# Swapping residues in a minibinder against a GntR family regulator

The target was a GntR family transcriptional regulator from Actinomycetes, possibly a single domain of it, and the binder was a 75-residue minibinder. All structures here were computed, not measured, so every effect on binding is a prediction.

Target sequence: MSAPSQESKSQVAYRWIRERIAAGVFGPGYRLVLSSLATELAMSVVPVREAVRALTAEGLVTFERNVGARVAAVDGAQYRFTMQTISVLESAATTLAAPFLTWDDIARARGLNDVVRRGLPDLDPRVFREVNQELHRTLYAKCPNPRLLDIIRAEWVRLGHLHGSAFGIAPGRAAAAVLEHEALIDLVESGAPAEEIERAARRHRAGSLTADLAARHPEMNFCDLPVPEGA

Starting design: ESEEEREKRLRKALDELLKKAIDNKKMDPKEQFDIIGIILMLLRSVEDDDDDDDDISEEEIEKIIDELERKIDSQ

Predicted starting complex, target first:
Amino acid sequence: MSAPSQESKSQVAYRWIRERIAAGVFGPGYRLVLSSLATELAMSVVPVREAVRALTAEGLVTFERNVGARVAAVDGAQYRFTMQTISVLESAATTLAAPFLTWDDIARARGLNDVVRRGLPDLDPRVFREVNQELHRTLYAKCPNPRLLDIIRAEWVRLGHLHGSAFGIAPGRAAAAVLEHEALIDLVESGAPAEEIERAARRHRAGSLTADLAARHPEMNFCDLPVPEGA
Amino acid sequence: ESEEEREKRLRKALDELLKKAIDNKKMDPKEQFDIIGIILMLLRSVEDDDDDDDDISEEEIEKIIDELERKIDSQ
């Protein structure tokens, strides 16, 4: 990239709309009337439509024939169900991958966890999400069932569309996650029974989901994800 | 070099860079964390067949790899 250049009109419109979505000025379900936005931005409808199309592709806006463009509503139930599905699928993939992990795989997972630990308490949440996801991917990537891996990937894509961003972390959860990662890695490294690995992986992901949802929706009960003992 | 071969080469280079960054315990923890985040974002970009012109080009990825390697090696 050379020196900064002026943004196109569609880029200006995109940022202007995105900022208002983020600030809650355009709340969930708010109708985005292209001509009104164009008037506010003092530009033609063309670049505004391009900006709205980009926001729609990112999942921040939904478009329906005869209804128009609206700021995407966060569907708490759909988000919860997708995260529950991811928790189950990843725990199974981690369990199946465990016998195929090498010393180098374990070292990568521990190294990533150590990087998080050394960076506490002032972690950039977006960077934490990347590091945390790579840690988990390292533990399950050698799952011998490629269909399971494809479904997991598809569920993460779906989650991005539902929320407009990757799975988040609740404030203060990073320190607990470090301890939970260490315990899970220890089980895998020691060759623990498949049931123990599956339960530890599932409880860890479910715990992160519960904490994130509780922070976002304190009025709803997200703590009843079933994790039966011994089963 | 085909597109497929270039993606494989870039992925391998980023994986090697990631390992180098993780293993550098002398780096400032915040800088280490941020560099690893950049490497992971680049890995995801290479693996996604998103041909959006707004994404980082493979040429820019190669330049960033060289810059990050110099930073890591200088620590």

The starting design met the target with the first two of its three helices. From helix 2, F33 sat among the target's V115, V116, L123, V127, F128 and V131, while I36 rested on V115 and L40 on E130, V131 and E134. Binder M41 touched target E130, which formed a salt bridge with binder R44.

From helix 1, D15 paired with the target's R108, and I22 lay against its G111 and L112. The target's R118 made backbone hydrogen bonds with binder K25 and M27, touched P29 and hydrogen-bonded to Q32. Each round applied swaps to the best binder so far, the current lead.

## Round 1: D34E, L40P and E58P

Introducing D34E, L40P and E58P gave a decline in predicted binding, and the starting design stayed. In helix 2, P40 kept only target E134 of leucine's partners, and neighboring M41 lost target E130. Proline cannot donate a helical hydrogen bond, so it was the likeliest cause. Binder position 34 still only grazed target V127, and position 58 had no steady contact.

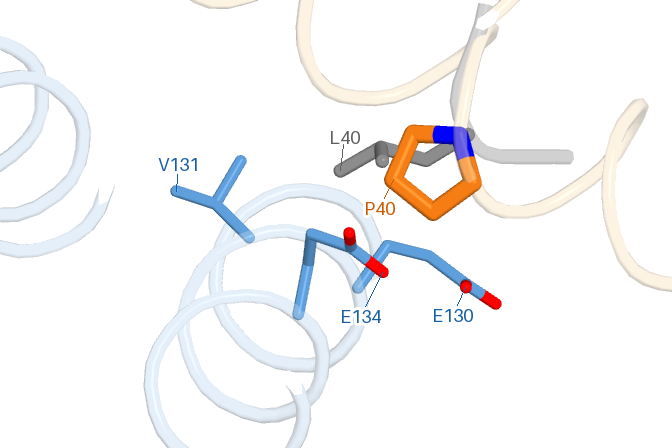
L40P beside target E130, V131 and E134, with the old side chain gray, the new one orange and the target's residues blue. The close-ups each come from a single predicted structure, whose polar contacts are dashed; the discussion ignores those that don't recur across predictions.

## Round 2: K25Y and P29E

The K25Y, P29E variant lost predicted affinity and was set aside. Both new side chains touched target R118, but its backbone hydrogen bonds with binder positions 25 and 27 disappeared, and Q32 came off target V115. Placing a glutamate near an arginine produced no salt bridge.

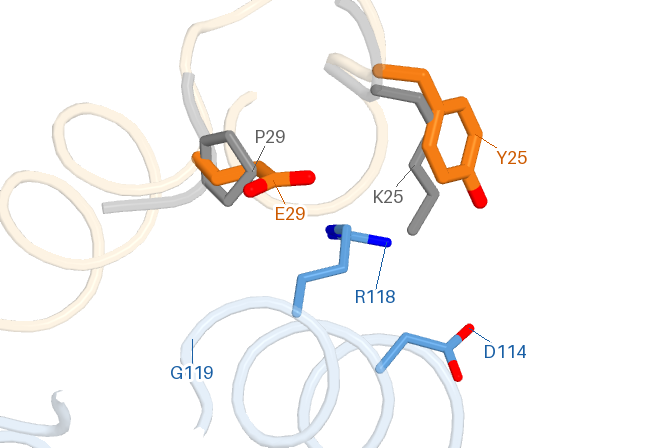
K25Y and P29E with target D114, R118 and G119.

## Round 3: K25A and P29M

The binder with K25A and P29M was predicted to bind less avidly than the current lead. A25 hardly reached target R118, although M29 lay against it. The same backbone bonds and Q32 contact vanished, and M41 left target E130. Such similar losses from different side chains suggested that K25, P29 or both shaped the turn into helix 2.

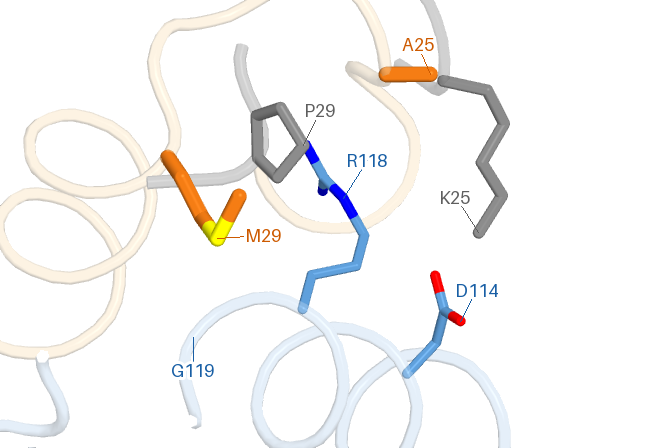
P29M and K25A with target D114, R118 and G119.

## Round 4: Q32N, R44F and E60D

Introducing Q32N, R44F and E60D lowered predicted binding. N32, one carbon shorter than glutamine, only brushed target V115 and R118 and lost the hydrogen bond. F44 gave up the salt bridge to target E130 and found no steady partner, while position 60 stayed off the interface. Either polar loss could have contributed, and the lead was unchanged.

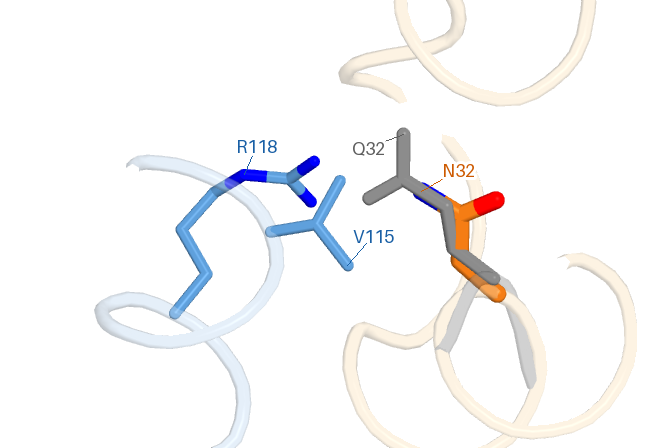
Q32N with target V115 and R118.

## Round 5: I36E and M41R

The I36E, M41R variant suffered a large loss of predicted affinity and was dropped. It had no reliable pose, so its contacts could not be read. I36 had rested on target V115, and M41 on target E130. A carboxylate against valine seemed the poorer chemical match, though this round could not separate the swaps.

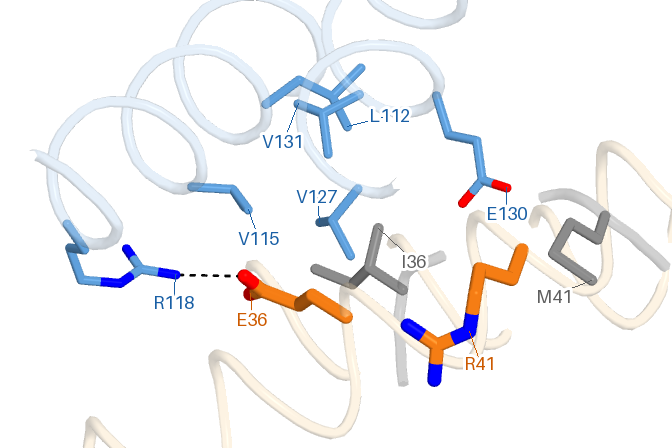
I36E and M41R with target L112, V115, R118, V127, E130 and V131.

## Round 6: F33I and L40R

With F33I and L40R, the binder was expected to bind far less avidly than the current lead. Again, no dependable pose emerged. Isoleucine probably could not fill the hydrophobic pocket as the ring had, and arginine may have been too bulky or polar beside target V131, despite the nearby glutamates.

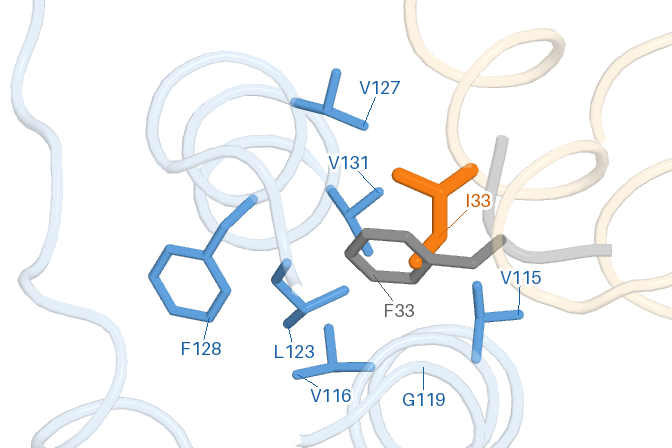
F33I with target V115, V116, G119, L123, V127, F128 and V131.

## Round 7: I22T and F33W

Introducing I22T and F33W brought a steep decline in predicted binding. W33 kept phenylalanine's partners and added target G119, but the pose shifted, pulling Q32 off target V115 and M41 off target E130. In helix 1, T22 traded target L112 for V115. The larger ring may have displaced the binder, or threonine may have weakened a nonpolar contact. The starting design remained the lead.

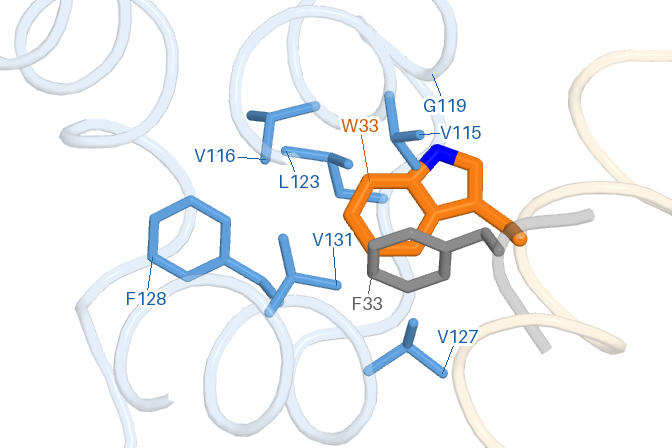
F33W with target V115, V116, G119, L123, V127, F128 and V131.

## Round 8: P29S and F33V

The P29S, F33V variant lost predicted affinity and was not kept. V33 reached target V115, L123 and V127 but no longer V116, F128 or V131, consistent with an underfilled pocket. S29 still touched target R118, yet Q32 slipped off target V115, as in the earlier variants lacking P29.

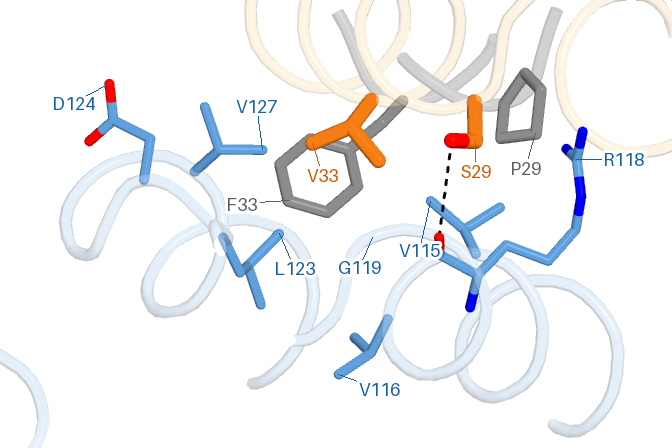
F33V and P29S with target V115, V116, R118, G119, L123, D124 and V127.

## Round 9: I36V, M41R and K71I

The binder with I36V, M41R and K71I was predicted to bind more avidly and became the current lead. V36 stayed on target V115, R41 lay against target E130, and I71 in helix 3 had no steady contact. Binder F33 even lost target V131, so the contacts did not explain the gain. Arginine plausibly suited the acidic E130, though no salt bridge appeared. Its presence here also pointed to I36E as the trouble in round 5.

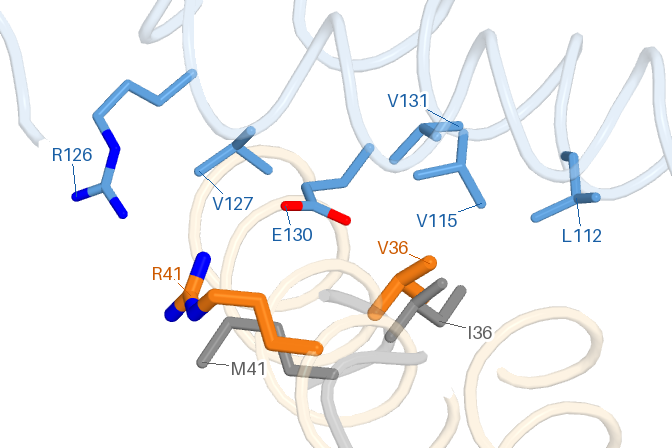
I36V and M41R with target L112, V115, R126, V127, E130 and V131.

## Round 10: D15N, K19D and S45V

Introducing D15N, K19D and S45V gave no real shift in predicted binding, so the lead stayed. N15 replaced its salt bridge to target R108 with hydrogen bonds, while D19, one helical turn along, took up the charge pairing. Binder K25 also gained a salt bridge with target D114, and V45 had no steady partner. The added contacts brought no apparent benefit.

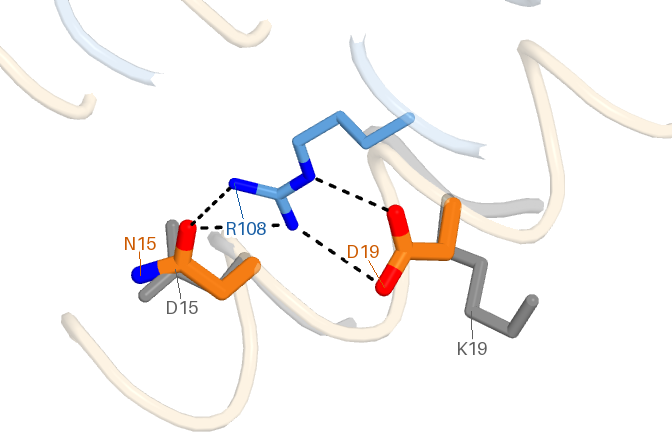
D15N and K19D with target R108.

## Round 11: L18Y, F33H and R41Q

The L18Y, F33H, R41Q variant lost much of its predicted affinity and was discarded. No trustworthy pose remained. Histidine offered a polar ring to the target's hydrophobic pocket, a likely mismatch. However, Q41 also removed a positive charge near target E130, and Y18 added bulk where leucine had skimmed target R108.

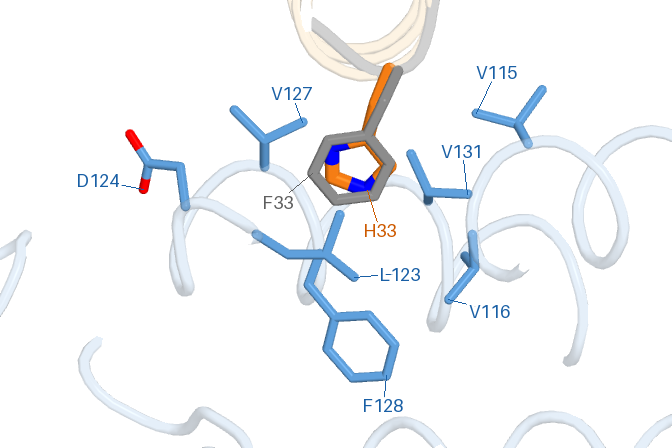
F33H with target V115, V116, L123, D124, V127, F128 and V131.

## Round 12: I22L and L40Q

With I22L and L40Q, the binder was expected to bind far less avidly than the current lead. L22 kept target G111 and L112 and added R108. Q40 held only target E134, losing E130 and V131, and binder R41 also left E130. The losses clustered around position 40, suggesting a poor fit for a long polar side chain, although I22L could not be cleared.

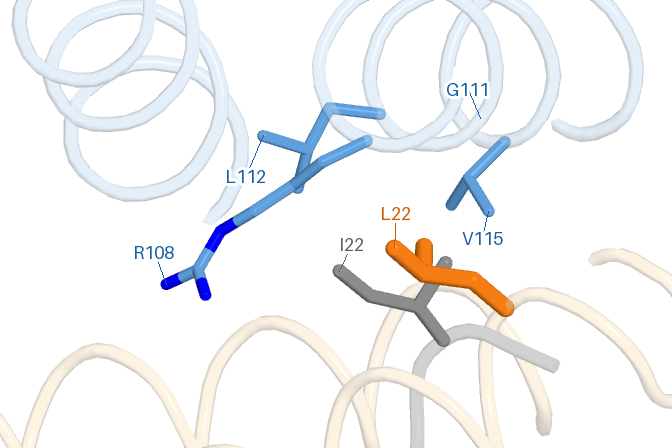
I22L with target R108, G111, L112 and V115.

## Round 13: D15N and D53P

Introducing D15N and D53P left predicted binding about level, and neither was kept. N15 hydrogen-bonded to target R108, this time with no D19 to replace the salt bridge. P53 sat in a binder loop without steady target contact. A neutral polar partner therefore seemed sufficient for R108.

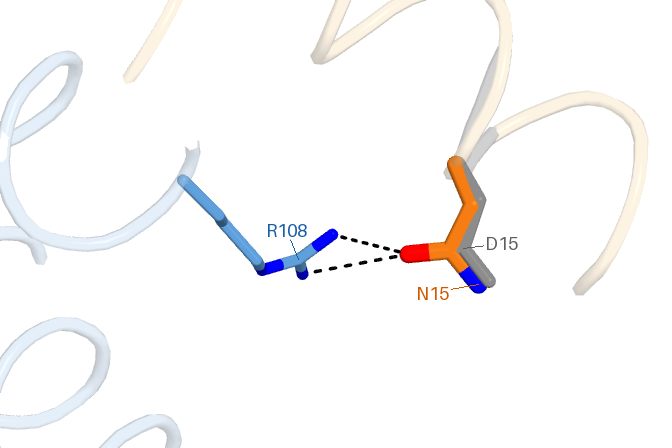
D15N with target R108, the old binder laid onto the new pose.

## Round 14: L40A and D55N

The L40A, D55N variant gained predicted affinity and became the current lead. A40 kept target E130 and E134 but released V131, which binder F33 regained. Binder L18 settled on target L112, and K30 hydrogen-bonded to the backbone of target D122. Alanine may have let the helix seat better, being small and helix-friendly, unlike the arginine, glutamine and proline tried earlier. N55 had no steady target contact, but its share of the gain was not isolated.

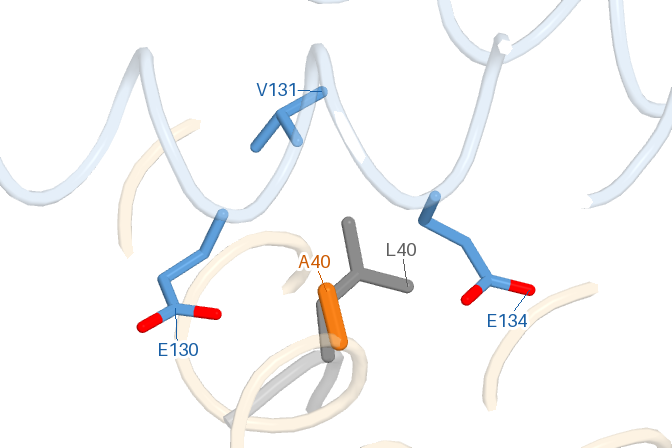
L40A with target E130, V131 and E134.

## Round 15: D15N, K19D and D34E

The binder with D15N, K19D and D34E was predicted to bind about as avidly as the current lead, which stayed. N15 again hydrogen-bonded to target R108 while D19 supplied the salt bridge. Binder L18 moved from target L112 to R108, and E34 still only skimmed target V127. As in round 10, the arrangements around R108 looked interchangeable.

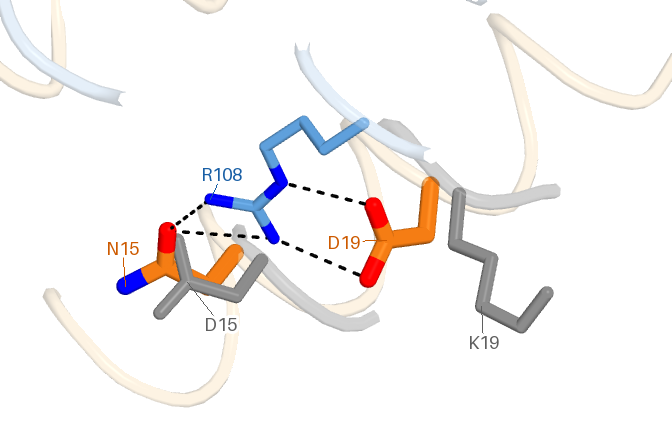
D15N and K19D with target R108.

## Round 16: D52S and D53P

Introducing D52S and D53P made no appreciable difference to predicted binding, and the lead stood. Both lay in the binder's acidic loop between helices 2 and 3, with no steady target contact before or after. Their charges appeared dispensable.

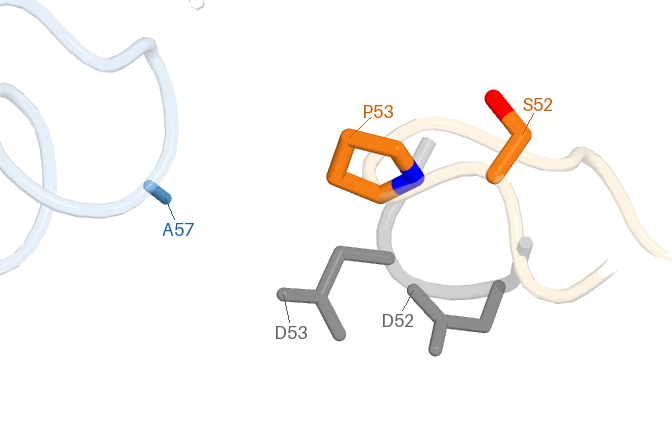
D53P and D52S with target A57, the old binder laid onto the new pose.

## Round 17: D53P and R70E

The D53P, R70E variant roughly kept its predicted affinity and was not adopted. R70E reversed a charge on helix 3, but neither position engaged the target in either form, which probably explained the flat result.

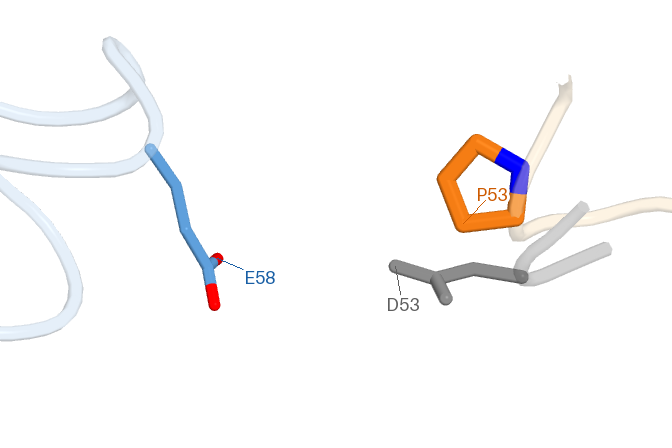
D53P with the target's E58.

## Round 18: D50P and D52S

With D50P and D52S, the binder was expected to bind about as avidly as the current lead, which was retained. Neither loop position had a lasting target contact, and the proline here appeared harmless, as it had at position 53.

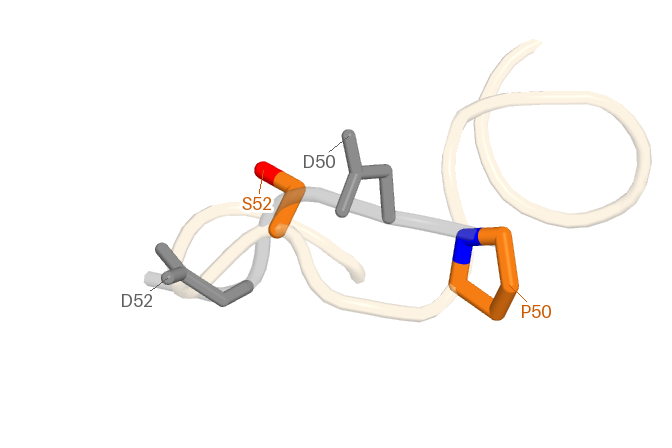
D50P and D52S, with no target residue close enough to be drawn.

## The final design

The best design came from round 14 and carried I36V, L40A, M41R, D55N and K71I. It was predicted to bind far better than the start, with a confidently modeled interface. That model also showed binder V36 reaching target V131, and salt bridges from binder E47 to target R137 and from binder D54 to target R18.

Final sequence: ESEEEREKRLRKALDELLKKAIDNKKMDPKEQFDIVGIIARLLRSVEDDDDDDDNISEEEIEKIIDELERIIDSQ

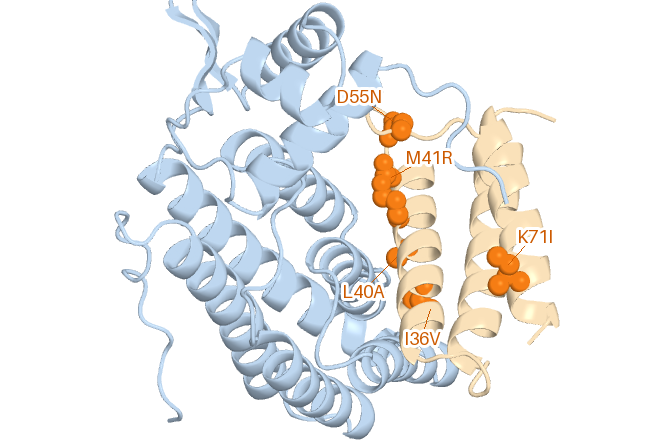
The whole final complex, with the target pale blue, the binder pale orange and the side chains that differ from the start as orange spheres.

## What this target wants

The predictions favored phenylalanine at binder position 33, filling the pocket of target V115, V116, L123, V127, F128 and V131. Every variant that replaced it fared worse, though each carried other swaps. Around it, they favored nonpolar residues: isoleucine at 22, valine at 36 and a small alanine at 40.

At the edges, the favored designs kept binder K25, P29 and Q32 around target R118, and arginines at 41 and 44 facing target E130. Target R108 accepted aspartate or asparagine at binder position 15, and the binder's acidic loop tolerated change at 50, 52 and 53.

The predictions argued against a negative charge at binder position 36, proline or long polar side chains at 40, and disturbing the turn beside target R118. Extra contacts alone did not signal a better design.